# Side-chain choices in a minibinder against a transposase

The target was a transposase, or possibly one domain of it. The site ran along one of its β-strands and took in neighbouring loops and the start of a helix.

Target sequence: MMRPADQLPRVYLCTQSVDFRKSINGLSLLVEQSLQLDPFAPALYVFTNRRRDKVKILYWEKNGFCLWYKSLEQERFKWPDEVTTPTCVMDGEQLNRLLDGFDLWRNKPHQTLNYRTVG

Starting 65-residue minibinder: HLSKAEQFAEFMRENGIRPERYNFSVKVEYVDGRIVSHSAAFYSSRGDDNEFLDAFDRFLERLMQ

Here is the predicted structure of the unmutated complex.
Amino acid sequence: MMRPADQLPRVYLCTQSVDFRKSINGLSLLVEQSLQLDPFAPALYVFTNRRRDKVKILYWEKNGFCLWYKSLEQERFKWPDEVTTPTCVMDGEQLNRLLDGFDLWRNKPHQTLNYRTVG
Amino acid sequence: HLSKAEQFAEFMRENGIRPERYNFSVKVEYVDGRIVSHSAAFYSSRGDDNEFLDAFDRFLERLMQ
């Protein structure tokens, strides 16, 4: 299995774009300090760059961090634009749809999205 | 006969990067014979991910030429 979402269903999507020159250590620090979440938790932390053509997913796997990376050649990922919270919480199926290019935010009523404020 | 992971490992060696430093998998997705996306998963505890991902992007640029 190539996608991490099927094995770790708790997903935190970072709503702000991130400088993709950050290393794994920089992303883990961002999780801890900016998102105020535990980078060692059994969770996936999902980031995009400003152009939204790339995604990085950070997760802890036993003895170290793993990074999953995907880049689109001609298209962009659909990120939430009107959310003011630092993260959106989703499950693994929602993450897989996001990674396949679906727009989770425009094509659904607000109340059907699984997200919450993490401050 | 080489897999994409083996081809990428050879590319890394040609560019002075030791693929043995990474535990990785790679995937290139095609639609109608054209590359539409590329992805990788790897384990690294030392902040080498920028070296790895920059090399992977350059490898894909070579494949698309």

Every structure and outcome here came from a model's prediction, not from an experiment. The binder paired its second strand with the target's strand and laid its second helix alongside. Each mutant was built on the current lead, initially the starting design, and compared with it.

## The paired strand and the helix beside it

The first mutant combined S39F and D49V. Binder Ser39 had rested against target Lys70, while Asp49 had contacted target Ser23 and Ile24 and hydrogen-bonded to the latter's backbone. By the model's reckoning, this was a much weaker binder. No reliable pose emerged. Valine's inability to make that side-chain bond may have mattered, but neither mutation was tested alone.

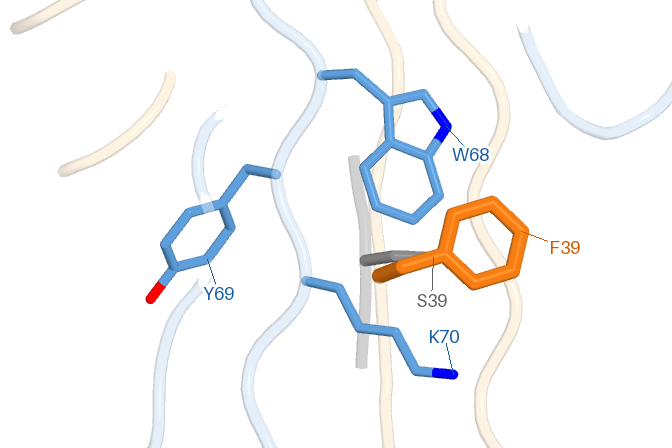
S39F near target Trp68, Tyr69 and Lys70, with the old side chain gray, the new one orange and target residues blue. Here and below, any dashes link polar atoms that lie close in one sampled model; the text goes by what most predictions agree on, which may be fewer bonds.

Next came I35A with A41L. Binder Ile35 had leaned on target Glu73, and Ala41 had grazed target Leu67 and Trp68. Here the prediction was far worse binding. Leu41 reached target Met1 and Trp68, but Ala35 hardly met Glu73, and binder Asn50 lost its bond to the backbone of target Arg21. Either mutation could have shifted the fit.

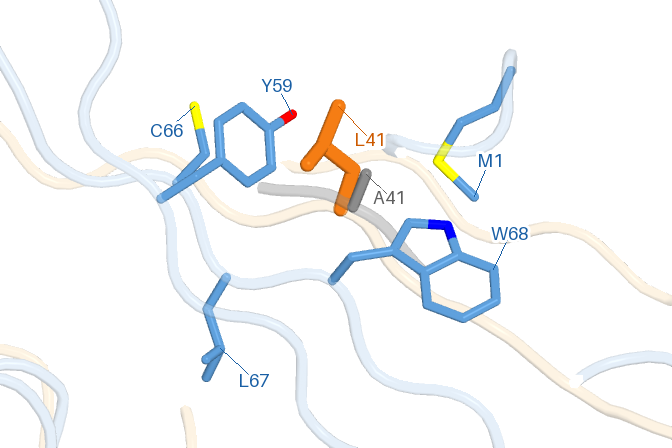
A41L with target Met1, Leu67 and Trp68.

F42L changed a phenylalanine that met target Leu67 through both backbone hydrogen bonding and side-chain packing. It was expected to lower affinity sharply. The model could not place this mutant with confidence, leaving no contacts to interpret.

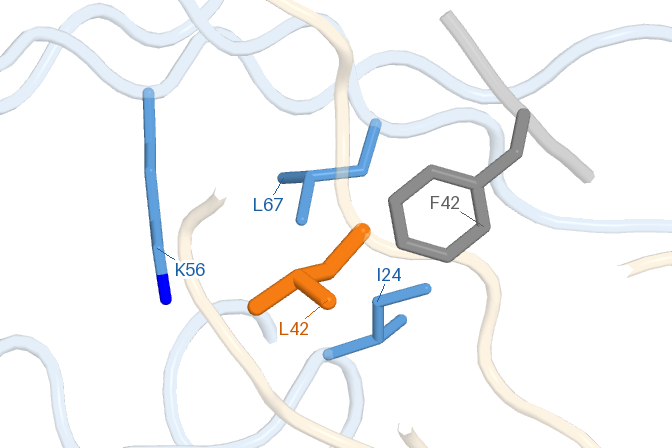
F42L laid onto the earlier pose, near target Ile24, Lys56 and Leu67.

V36A trimmed a residue whose backbone paired with target Glu73. With it applied, predicted binding fell steeply, and the docking became uncertain. Alanine has the same backbone groups, so the cost may have come from its lower preference for strands.

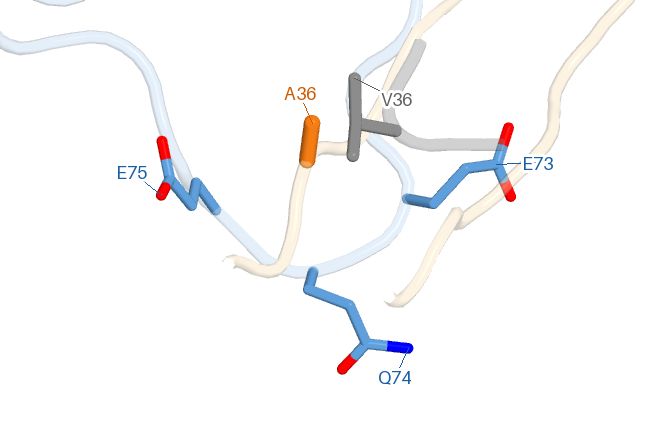
V36A overlaid on the earlier pose, beside target Glu73, Gln74 and Glu75.

## The loop and its flanks

G47Q added a side chain at a loop glycine that only brushed target Asn25. The model rated it a stronger binder, and it became the current lead. Gln47 still only brushed Asn25, and binder Tyr43 lost a bond to the backbone of target Gly64, so the contacts did not explain the gain.

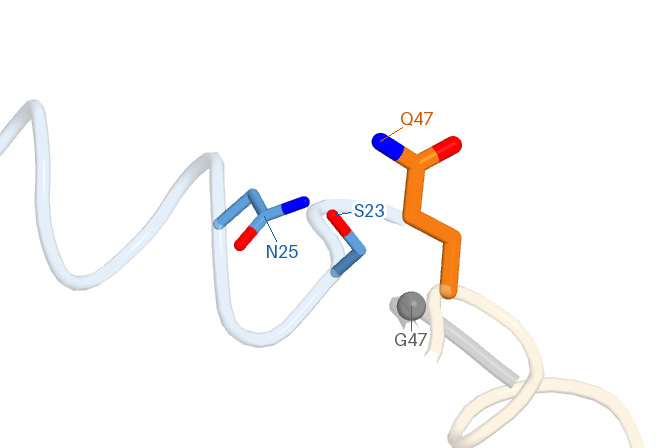
G47Q beside target Ser23 and Asn25.

S44N altered a loop serine with no lasting target contact. The computed verdict was much worse binding. Asn44 lay against target Ile24 and paired backbones with target Phe65, but binder Asp49 let go of Ile24, and binder Asn50 of target Arg21. The loop seemed to gain its contacts at the helix's expense.

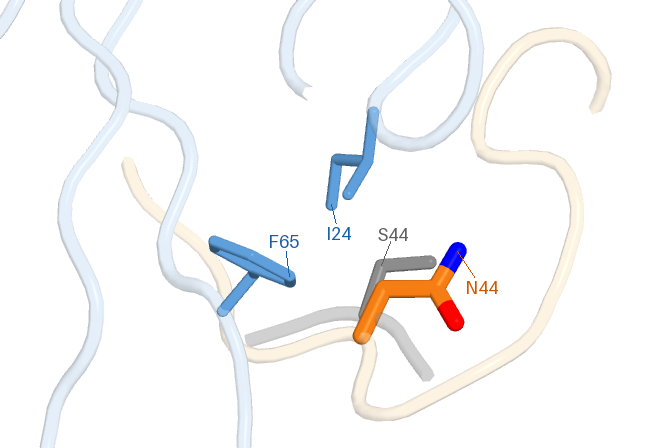
S44N with target Ile24 and Phe65.

F42L was then tried alongside the lead's Gln47, again removing the ring that lay on target Leu67. Affinity was expected to drop a long way. Leu42 kept the backbone pairing but lost the packing, and binder His38, Tyr43 and Asn50 also shed contacts. Binder Leu53 now touched Leu67, apparently too little to compensate.

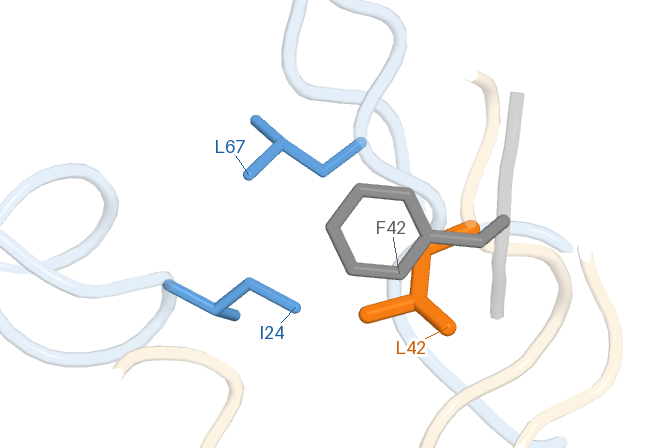
F42L with target Ile24 and Leu67.

## The second helix and the Glu73 end of the site

D57T replaced an aspartate that formed a salt bridge with target Lys54 and a hydrogen bond with target Tyr69. Modelled binding went far down. Thr57 held no steady contact, and binder Met64 came off target Glu73. Despite some new packing along the strand, a neutral, branched side chain probably could not replace the carboxylate.

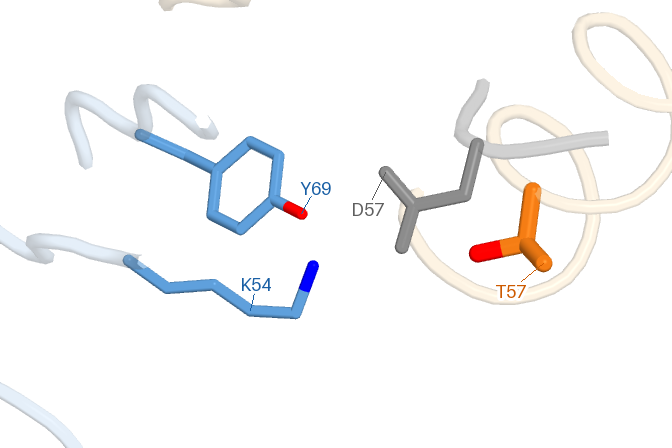
D57T with target Lys54 and Tyr69.

R34T changed a strand arginine that had no consistent partner on the target. The model judged the mutant much weaker and found no dependable pose. The contacts offered no explanation, though an effect on the binder's own fold was possible.

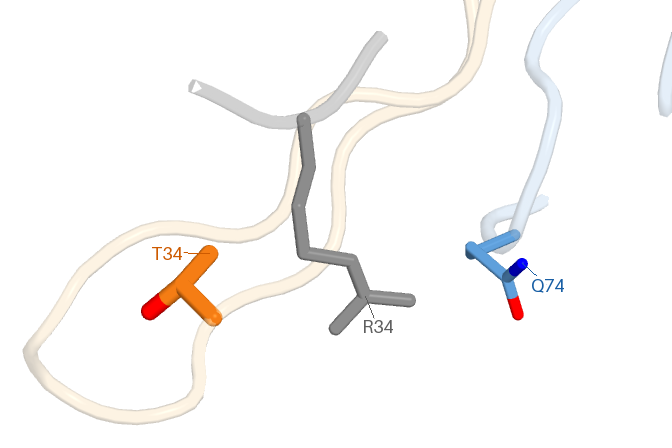
R34T placed on the earlier pose, near target Gln74.

H38N swapped out a histidine that paired backbones with target Ser71, lay against it, and hydrogen-bonded to target Glu73. This one was predicted to bind far worse. Its placement was unresolved; the shorter asparagine perhaps could not supply both the ring's packing and its reach.

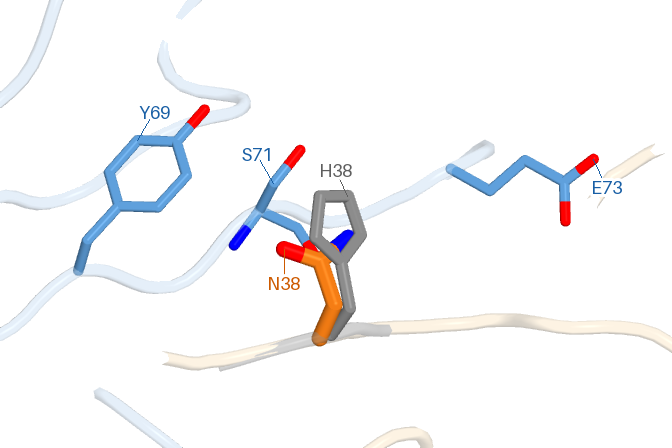
H38N with target Tyr69, Ser71 and Glu73.

R34K and S44Q came together, at positions that both lacked stable target contacts. The pair was expected to cut affinity heavily. No convincing complex formed in the model, and the loss could not be assigned to either mutation.

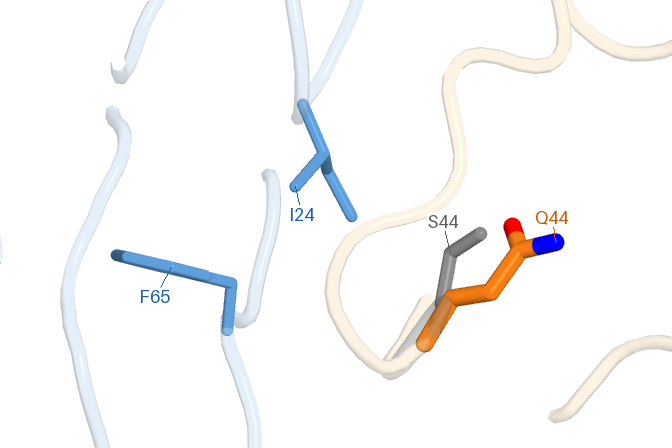
S44Q near target Ile24 and Phe65.

L60V shortened a helix leucine that had no regular contact with the target. Predicted binding went up, and the mutation joined G47Q in the current lead. Val60 lightly touched target Glu73, and binder Ile35 settled against that residue, as it had in the starting design. The smaller side chain may have let this end sit more snugly.

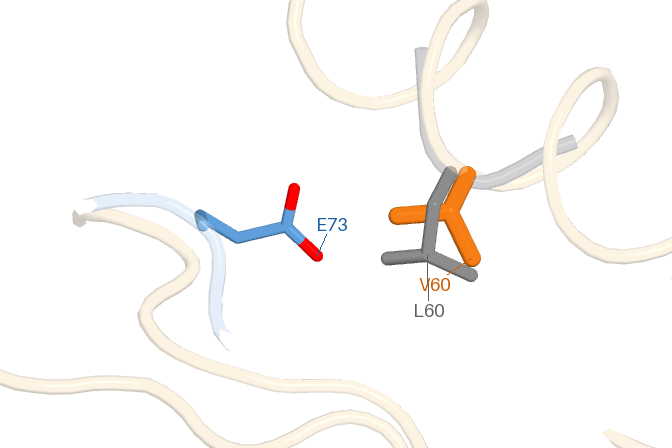
L60V beside target Glu73.

## Around target Phe65 and Leu67

F42L and S44N were next applied together. In the current lead, Phe42 paired with and pressed against target Leu67, while Ser44 skimmed target Phe65. By the model's estimate this was a stronger binder, and both mutations were carried forward.

Leu42 kept only its backbone pairing. Asn44 hydrogen-bonded to the backbones of target Gly64 and Phe65, binder Ser45 also paired with Phe65, and binder Asn50 gained a bond to target Lys56. Each mutation alone had been strongly disfavored. Perhaps removing the ring let the loop extend the pairing without displacing the helix. However, the single mutants had lacked Val60, so it may have contributed too.

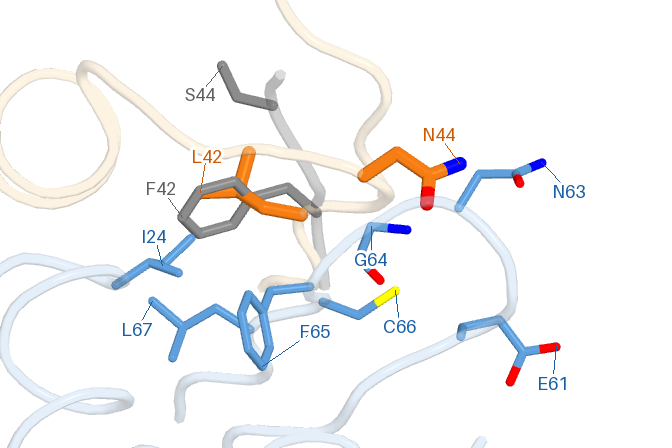
F42L and S44N with target Ile24, Gly64, Phe65 and Leu67.

## Along target Tyr69 to Glu73

L53F enlarged a helix leucine that sat against target Tyr69. The forecast was much poorer binding, with no trustworthy pose. A rigid ring may have been too bulky for that space.

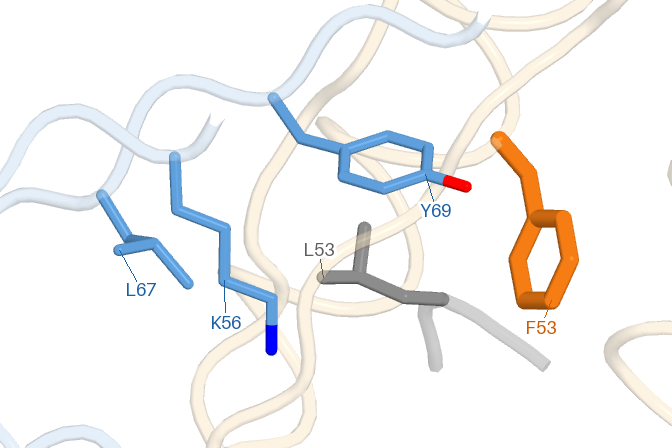
L53F laid onto the earlier pose, with target Lys56, Leu67 and Tyr69.

M64K put a charge in place of a methionine resting on target Glu73. It was expected to reduce affinity greatly, and the model settled on no clear arrangement. Lysine might have paired with the glutamate, but methionine's nonpolar packing was presumably worth more.

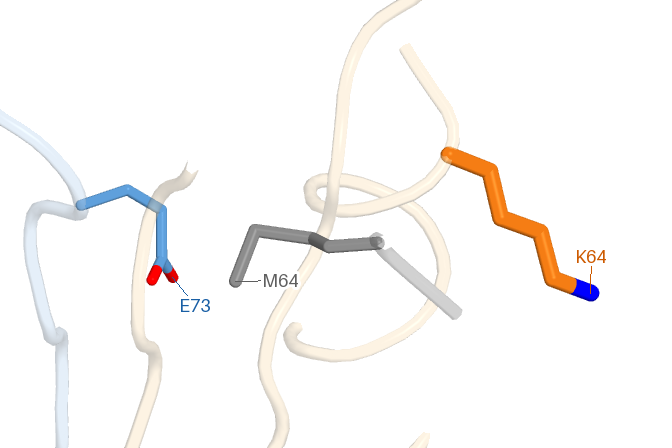
M64K overlaid on the earlier pose, beside target Glu73.

S37A removed the hydroxyl from a serine lying against target Leu72. Computed binding stayed roughly flat, and the current lead kept serine. Ala37 made the same contact, suggesting that the hydroxyl added little.

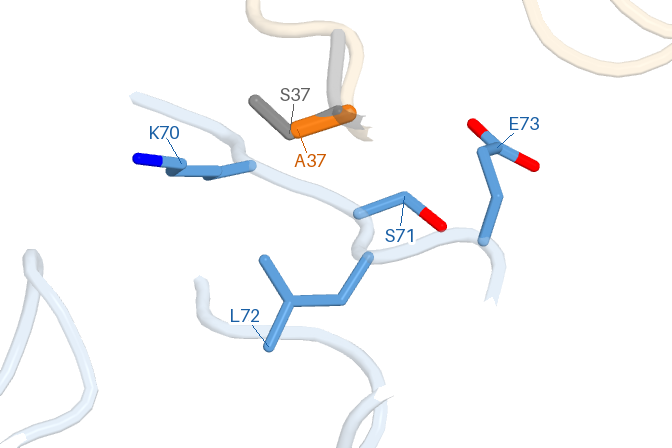
S37A with target Lys70, Ser71, Leu72 and Glu73.

V36I was combined with L53F, changing the valine paired with target Glu73 and the leucine on target Tyr69. The model ranked this a far weaker binder and could not dock it reliably. L53F alone had done likewise, so the effect of isoleucine remained unknown.

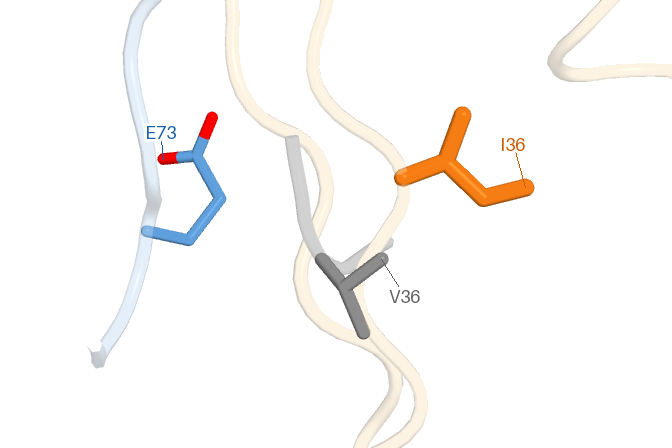
V36I placed on the earlier pose, near target Glu73.

## The whole interface

The best design carried F42L, S44N, G47Q and L60V. It was predicted to bind far better than the start, with a confidently modelled interface.

Final sequence: HLSKAEQFAEFMRENGIRPERYNFSVKVEYVDGRIVSHSAALYNSRQDDNEFLDAFDRFVERLMQ

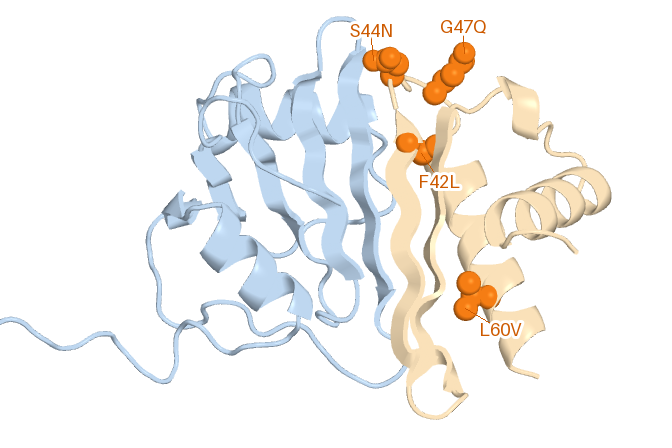
The final complex, with the target pale blue, the binder pale orange and side chains that differ from the start as orange spheres.

The predictions favored a binder strand whose positions 36, 38, 40 and 42 paired with target Glu73, Ser71, Tyr69 and Leu67, extended by loop positions 44 and 45 onto target Phe65. They preferred strand-forming valine at 36 and histidine at 38, and accepted serine or alanine at 37. Leu42 and Asn44 were favored only together, in a binder already carrying Gln47 and Val60.

Around that strand, the favored binder had acids at 29 and 57 facing target Lys70 and Lys54, polar Asp49 and Asn50 bonding to the target backbone, and nonpolar Leu53 and Met64 against target Tyr69 and Glu73. Of these, positions 29 and 50 were never varied, and 49 never alone. The predictions argued against threonine at 34 or 57, phenylalanine at 53 and lysine at 64, and against gaining new contacts at the cost of the helix's hydrogen bonds.